Changing a minibinder against an AtaL-like protein

Target, an AtaL-like protein from Flavobacteriaceae: MTNSTIVSNQVKIETTESKLWTLLVDKIRHPEKYISEVLEVEIVSDKDNVVHRKMLIQRGDGKKTIEELITWNEDTGTVMFKMINDPVVNGYVVNQILGTANDLYLDYTMNWFTKDGSPLPKEQMQIAITNACEHTKQIVEEQ

Starting minibinder, 63 residues: MDEEDRRDLEALEAALEAADSDDDDAPVKVVFSPDVPPPFTLIFSRRTVLLLMEILRELERRR

Computed backbone of the complex, before any changes:
Amino acid sequence: MTNSTIVSNQVKIETTESKLWTLLVDKIRHPEKYISEVLEVEIVSDKDNVVHRKMLIQRGDGKKTIEELITWNEDTGTVMFKMINDPVVNGYVVNQILGTANDLYLDYTMNWFTKDGSPLPKEQMQIAITNACEHTKQIVEEQ
Amino acid sequence: MDEEDRRDLEALEAALEAADSDDDDAPVKVVFSPDVPPPFTLIFSRRTVLLLMEILRELERRR
């Protein structure tokens, strides 16, 4: 039985789908441009539309390596980040473009769970996903 | 193998078995987390699904 925690945030995007998609794909290989906590990025492999990425991030007063398998589908406007090799947590984050040209939205959904079944801090996770989604909106609308 | 990695591999395998085509560019519907409503459904190319499975299996062998 999986004890997953799901949090999401959806924002209206006041710019073009093309600009939004370009940003979401750029963030895969260059997360340091969009995430201030990123200290180092290593692209372990990059083949077809699958990227294996390691990031060193500032987490509070310490540092943490996040390792992900990332893939995307432009036709559906979807990017998936799958957590791998983490000793404590597993799961994924999905960036999803929704709506139409006149009514465009960006959804970030995080579905995480601990490997030992202990609970995750849902309120802190919600704050993090909300901030990330809103920050993406801010950046893409300034382009 | 981590239970969640096994679940992900099973979802990818099931998606390939359900696919109508063996073409590398054919869309494959993957259902992640079927036990957590709403089900988490994503569409990738067959080539992408095969590559994800290859990488996940290789990571398990290295543990």

The site lay mostly on the target's strands, where L69, M80, Y92, V94 and F113 offered nonpolar surface among charged residues such as D48, K82 and K115. The binder faced it with two helices, two strands and their loops. All structures and shifts in binding came from a model's assessment of predicted interfaces, and none was measured. Each round changed the incumbent, the best design so far.

Round 1. D2N was predicted to destabilize the complex. The binder's loop residue D2 had formed a salt bridge with target K115, and the variant could not be docked reliably. Asparagine has aspartate's shape without its charge, so the charge probably mattered.

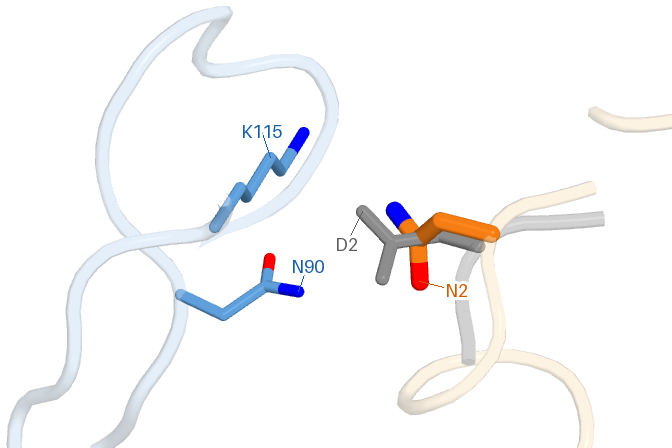
D2N near target N90 and K115, with the old side chain gray, the new one orange and target residues blue. Dashes in these pictures mark polar contacts in a single prediction; the text counts only contacts that most of the models share.

Round 2. F32N also had a destabilizing predicted effect. In the binder's first strand, F32 had rested against target M80 and Y92. The variant's placement was uncertain, plausibly because a small amide covers such nonpolar surface poorly.

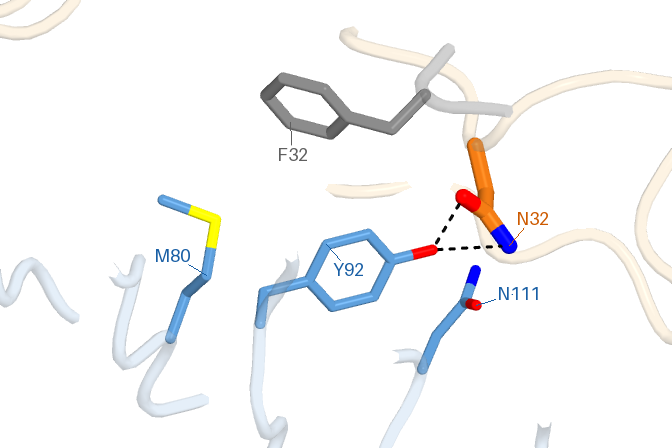
F32N beside target M80, Y92 and N111.

Round 3. With F32R, the complex was again predicted to be less stable. Arginine offered length but also charge, and no dependable binding mode emerged. Both replacements suggested that target M80 and Y92 suited a hydrophobic neighbor.

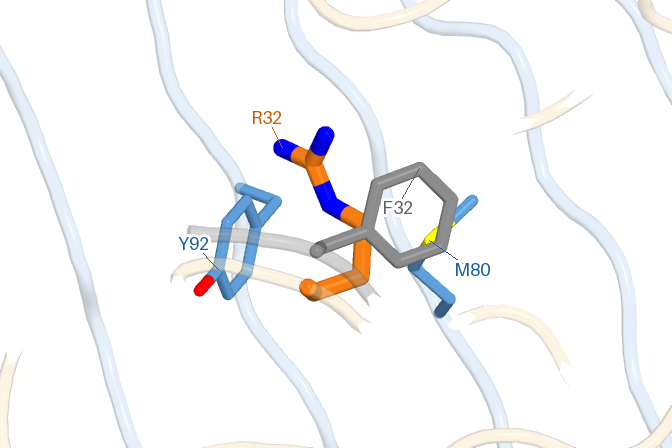
F32R beside target M80 and Y92.

Round 4. L42I was predicted to destabilize the complex. Leucine, in the binder's second strand, had lain against target M80 and V94. Its isomer is equally greasy but branches nearer the backbone. The model could not place the variant securely, leaving the cause unclear.

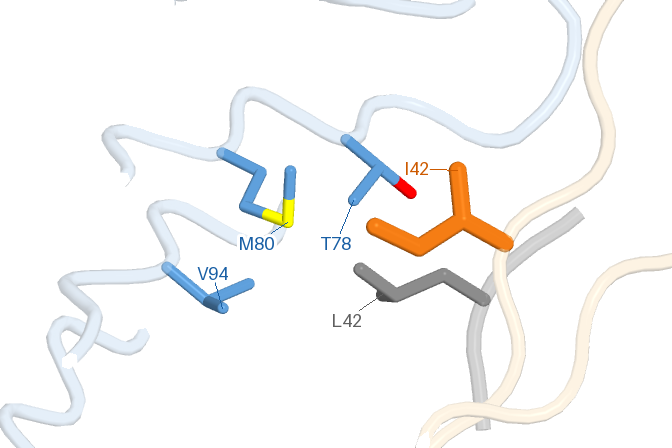
L42I near target T78, M80 and V94.

Round 5. F40N lowered the predicted stability. The ring, also on the binder's second strand, had covered target Y92 and V94, whereas the asparagine variant found no convincing position. Loss of hydrophobic cover was the likely cost.

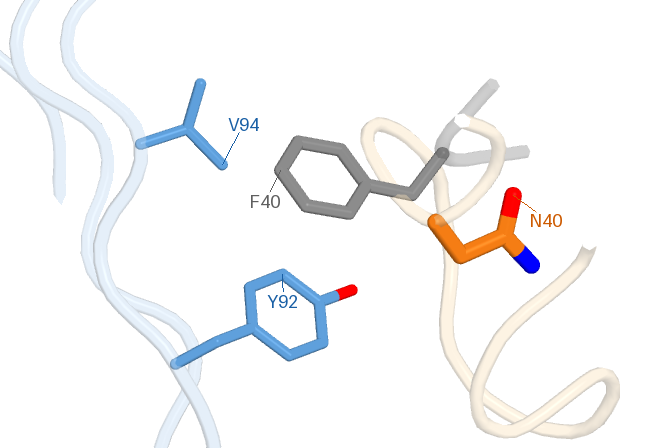
F40N beside target Y92 and V94.

Round 6. E4Q was predicted to stabilize the complex greatly and became the incumbent. In the binder's first helix, glutamine kept glutamate's contacts with target N90 and F113, and also leaned on Y92 and hydrogen-bonded to it. Binder D8 and P34 came against Y92 too, while binder D2 gained a hydrogen bond to target N90. A neutral amide probably sat more comfortably among these rings than a carboxylate, which is costly to strip of water.

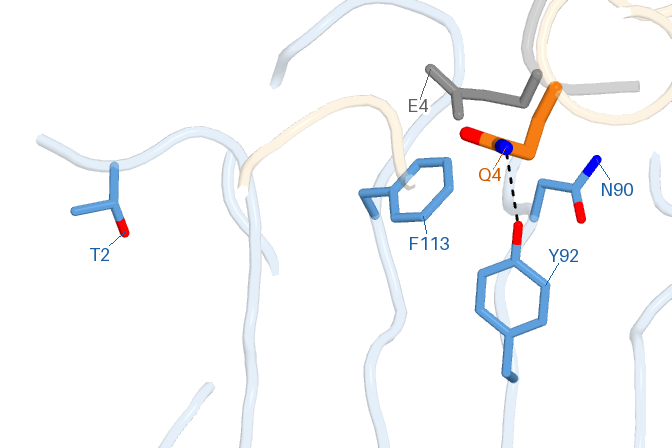
E4Q with target T2, N90, Y92 and F113.

Round 7. T48I was predicted to destabilize the complex severely. In the incumbent, this threonine of the binder's second helix only grazed target N49, V50 and T71; isoleucine held no lasting contact. Such light contacts hardly explained the size of the loss, though a larger, nonpolar side chain may have fitted this partly polar edge badly.

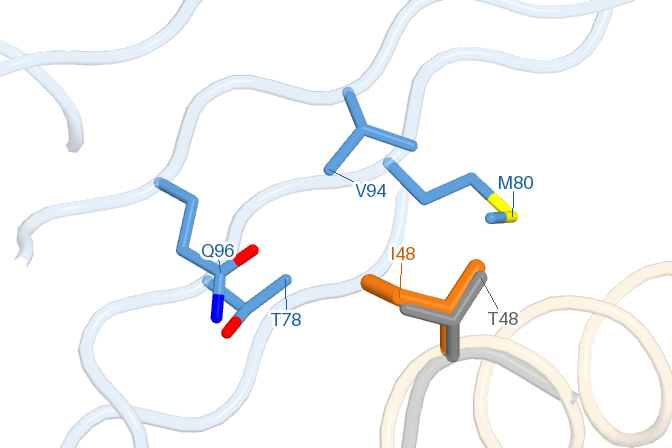
T48I with target T78, M80, V94 and Q96, the old binder overlaid on the new pose.

Round 8. Q4E+P34I brought a large predicted destabilization. Restoring the binder's glutamate removed its packing and hydrogen bond with target Y92. The binder's loop proline had nestled against target Y92, N111 and F113, but isoleucine made no persistent contact. Binder D2 also lost its hydrogen bond to target N90. Reversing round 6 probably hurt, but the share due to P34I could not be separated.

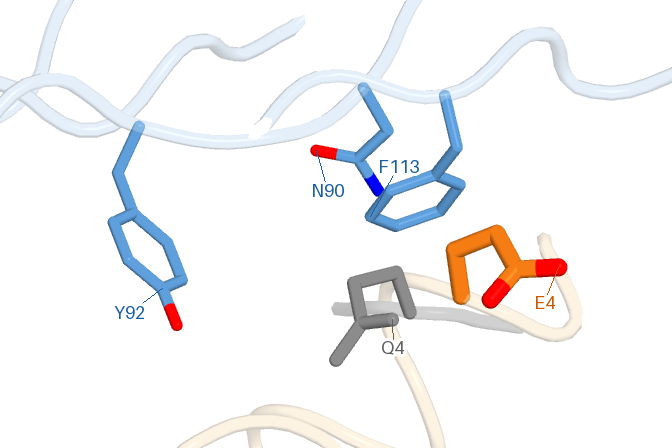
Q4E, from Q4E+P34I, with target N90, Y92 and F113.

Round 9. F40L left predicted stability about the same, so the incumbent stayed. The ring had touched target Y92, and leucine reached both Y92 and V94, although binder Q4 lost its packing against Y92. Taken with F40N, this suggested that binder position 40 needed hydrophobicity more than aromaticity.

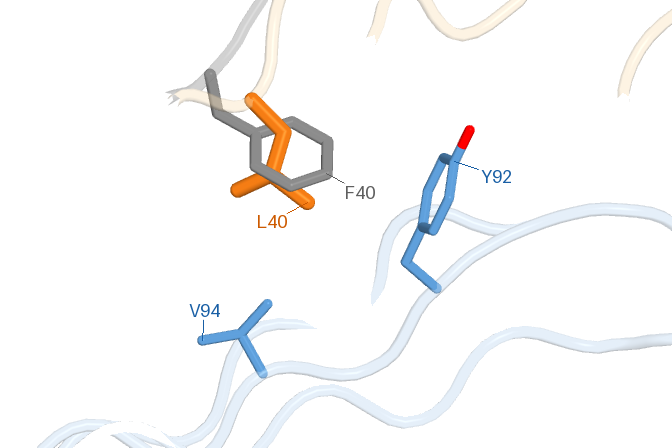
F40L beside target Y92 and V94.

Round 10. I55W was predicted neither to stabilize nor to destabilize the complex appreciably, and was not kept. In the binder's second helix, tryptophan retained isoleucine's contact with target L69 and extended to S45. There seemed to be room for bulk, but no reward for it.

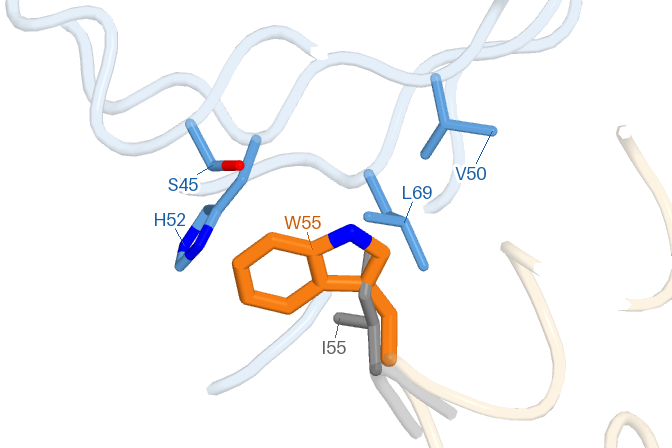
I55W among target S45, V50, H52 and L69.

Round 11. I55V was predicted to stabilize the complex and took over as incumbent. Valine met target L69 just as isoleucine had. Elsewhere, binder T48 gained packing and a hydrogen bond with target N49, and binder V36 reached target F113, while binder F44 lost target M80. The helix may have settled differently, but the contacts at position 55 did not explain the gain.

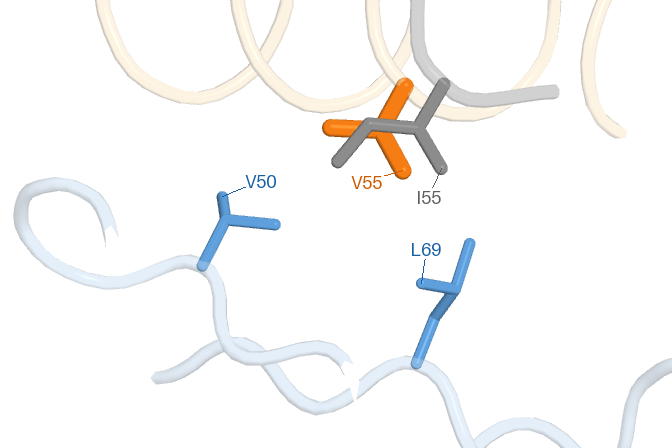
I55V beside target V50 and L69.

Round 12. D8Q+L59Q was predicted to destabilize the complex sharply. In the binder's first helix, D8 had made a salt bridge to target K82 and a hydrogen bond to Y92; in its second, L59 had rested on target L69 and I84. The variant had no trustworthy docked arrangement. Losing the charge, the hydrophobic contact or both could have been responsible.

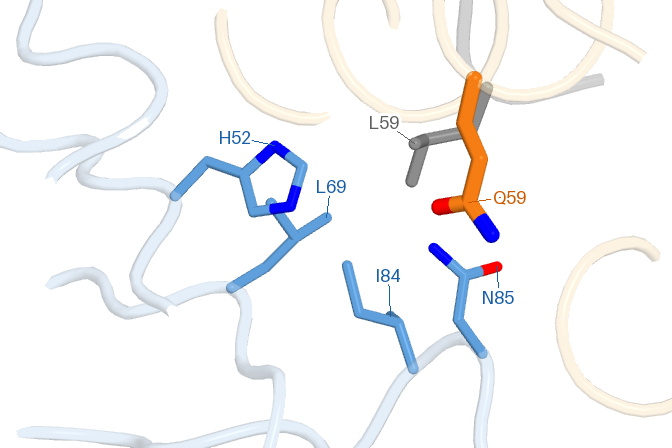
L59Q, from D8Q+L59Q, near target H52, L69, I84 and N85, the variant overlaid on the earlier design's pose.

Round 13. D35T+L51R had a stabilizing predicted effect, and both changes entered the incumbent. The binder's loop aspartate had pressed against target F113, which threonine only brushed. In the binder's second helix, arginine kept leucine's contacts with target D48 and V50 and added K47. Binder F44 regained target M80, and binder T48 switched its hydrogen bond from target N49 to the backbone of D48. Arginine may have suited the acidic D48, though no salt bridge appeared, and neither change could be credited alone.

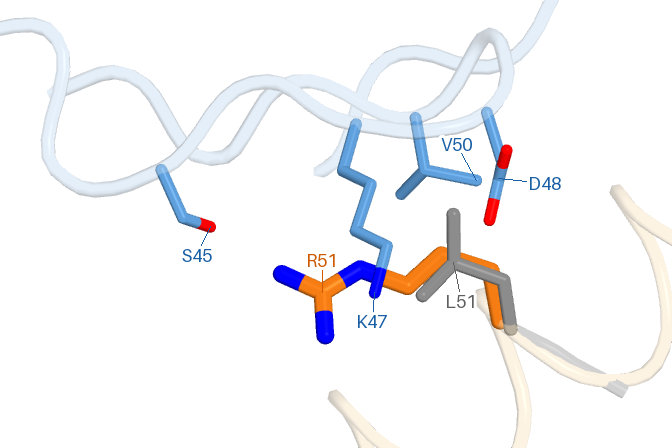
L51R, from D35T+L51R, with target S45, K47, D48 and V50.

Round 14. L42I+T48S made no real difference to predicted stability and was set aside. Binder I42 kept target T78 and M80 but lost V94. Binder S48 preserved the hydrogen bond to the backbone of target D48 while giving up contact with N49, so a small hydroxyl side chain seemed sufficient. L42I had fared worse in round 4; its effect apparently depended on the surrounding sequence.

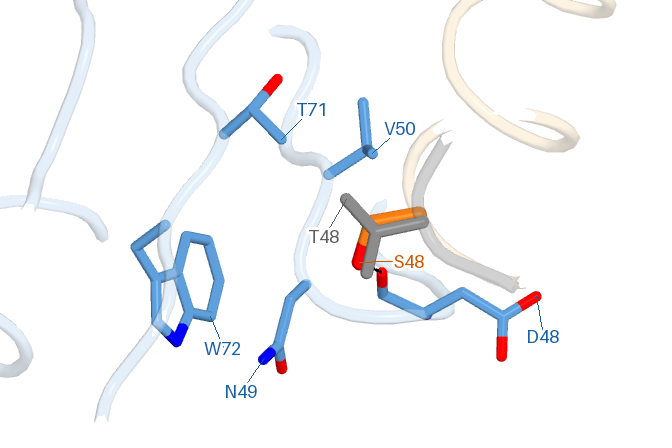
T48S, from L42I+T48S, with target D48, N49, V50, T71 and W72.

Round 15. V55I was predicted to be roughly neutral, and valine remained. Isoleucine touched target V50 as well as L69, while binder L59 lost its contact with L69. Valine's advantage in round 11 was therefore not evident in this later background.

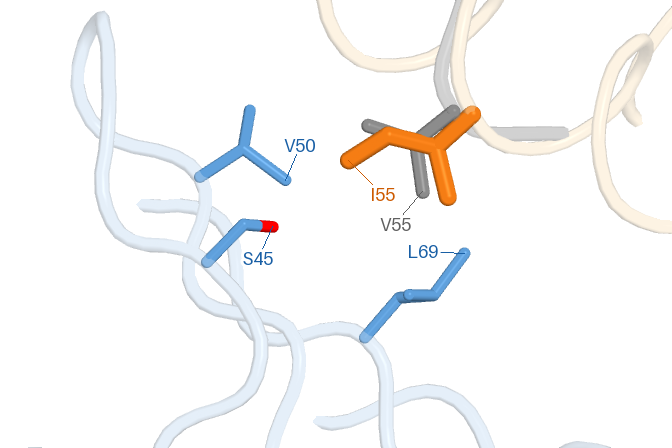
V55I near target S45, V50 and L69.

Round 16. After D5S, predicted stability was essentially unchanged, as was the incumbent. In the binder's first helix, a salt bridge to target K82 gave way to a hydrogen bond with the same lysine. Binder D8 also paired with K82, which may have made the charge at position 5 dispensable.

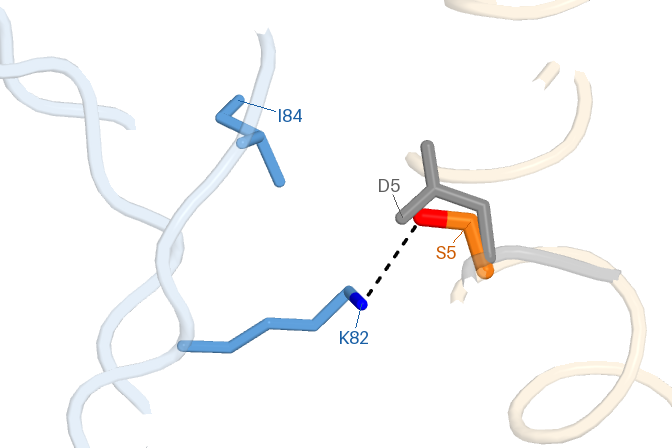
D5S near target K82 and I84.

Round 17. F44N+R63F was predicted to destabilize the complex. On the binder's second strand, F44 had lain against target T71, W72 and M80, whereas asparagine only skimmed T71, W72 and N73. The binder's terminal arginine had hydrogen-bonded to target N85, and phenylalanine found no regular partner. Binder L42 also lost target T78 and V94. Either change could have caused the decline.

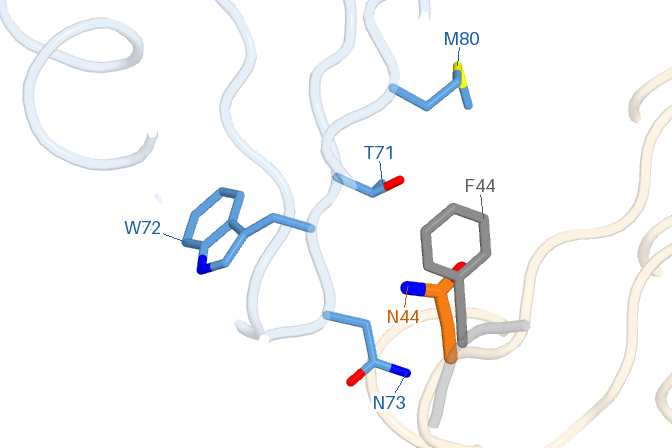
F44N, from F44N+R63F, with target T71, W72, N73 and M80.

The best design overall carried E4Q+D35T+L51R+I55V. It had a confidently modelled interface and was predicted to form a far more stable complex than the starting binder.

Final sequence: MDEQDRRDLEALEAALEAADSDDDDAPVKVVFSPTVPPPFTLIFSRRTVLRLMEVLRELERRR

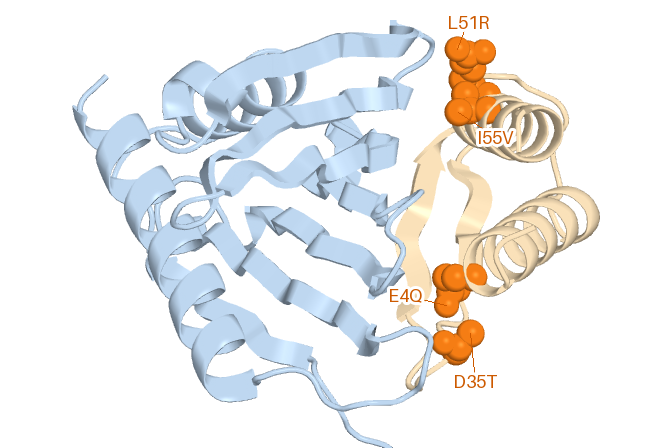
The final complex, with the target pale blue, the binder pale orange and side chains that differ from the start as orange spheres.

The predictions favored a hydrophobic center, with binder positions 32, 40, 42 and 44 covering target M80, Y92, V94 and their neighbors. Phenylalanine suited 32, either phenylalanine or leucine served at 40, and leucine was the safer choice at 42. Near target Y92 and F113, the clearest gain came from neutral glutamine at binder position 4. An acid was favored at binder position 2, facing target K115, while serine could replace the one at 5.

Along the binder's second helix, the predictions favored a small hydroxyl residue at 48, near the target's D48 loop, and a nonpolar one at 55, against target L69, with valine enough. Binder R51 and T35 were supported only as a pair, and the case for keeping P34, D8, L59, F44 and R63 likewise rested on combined changes. The binder changes to avoid, by these predictions, were polar residues at 32 or 40, removing the charge at 2, restoring it at 4, and isoleucine at 48.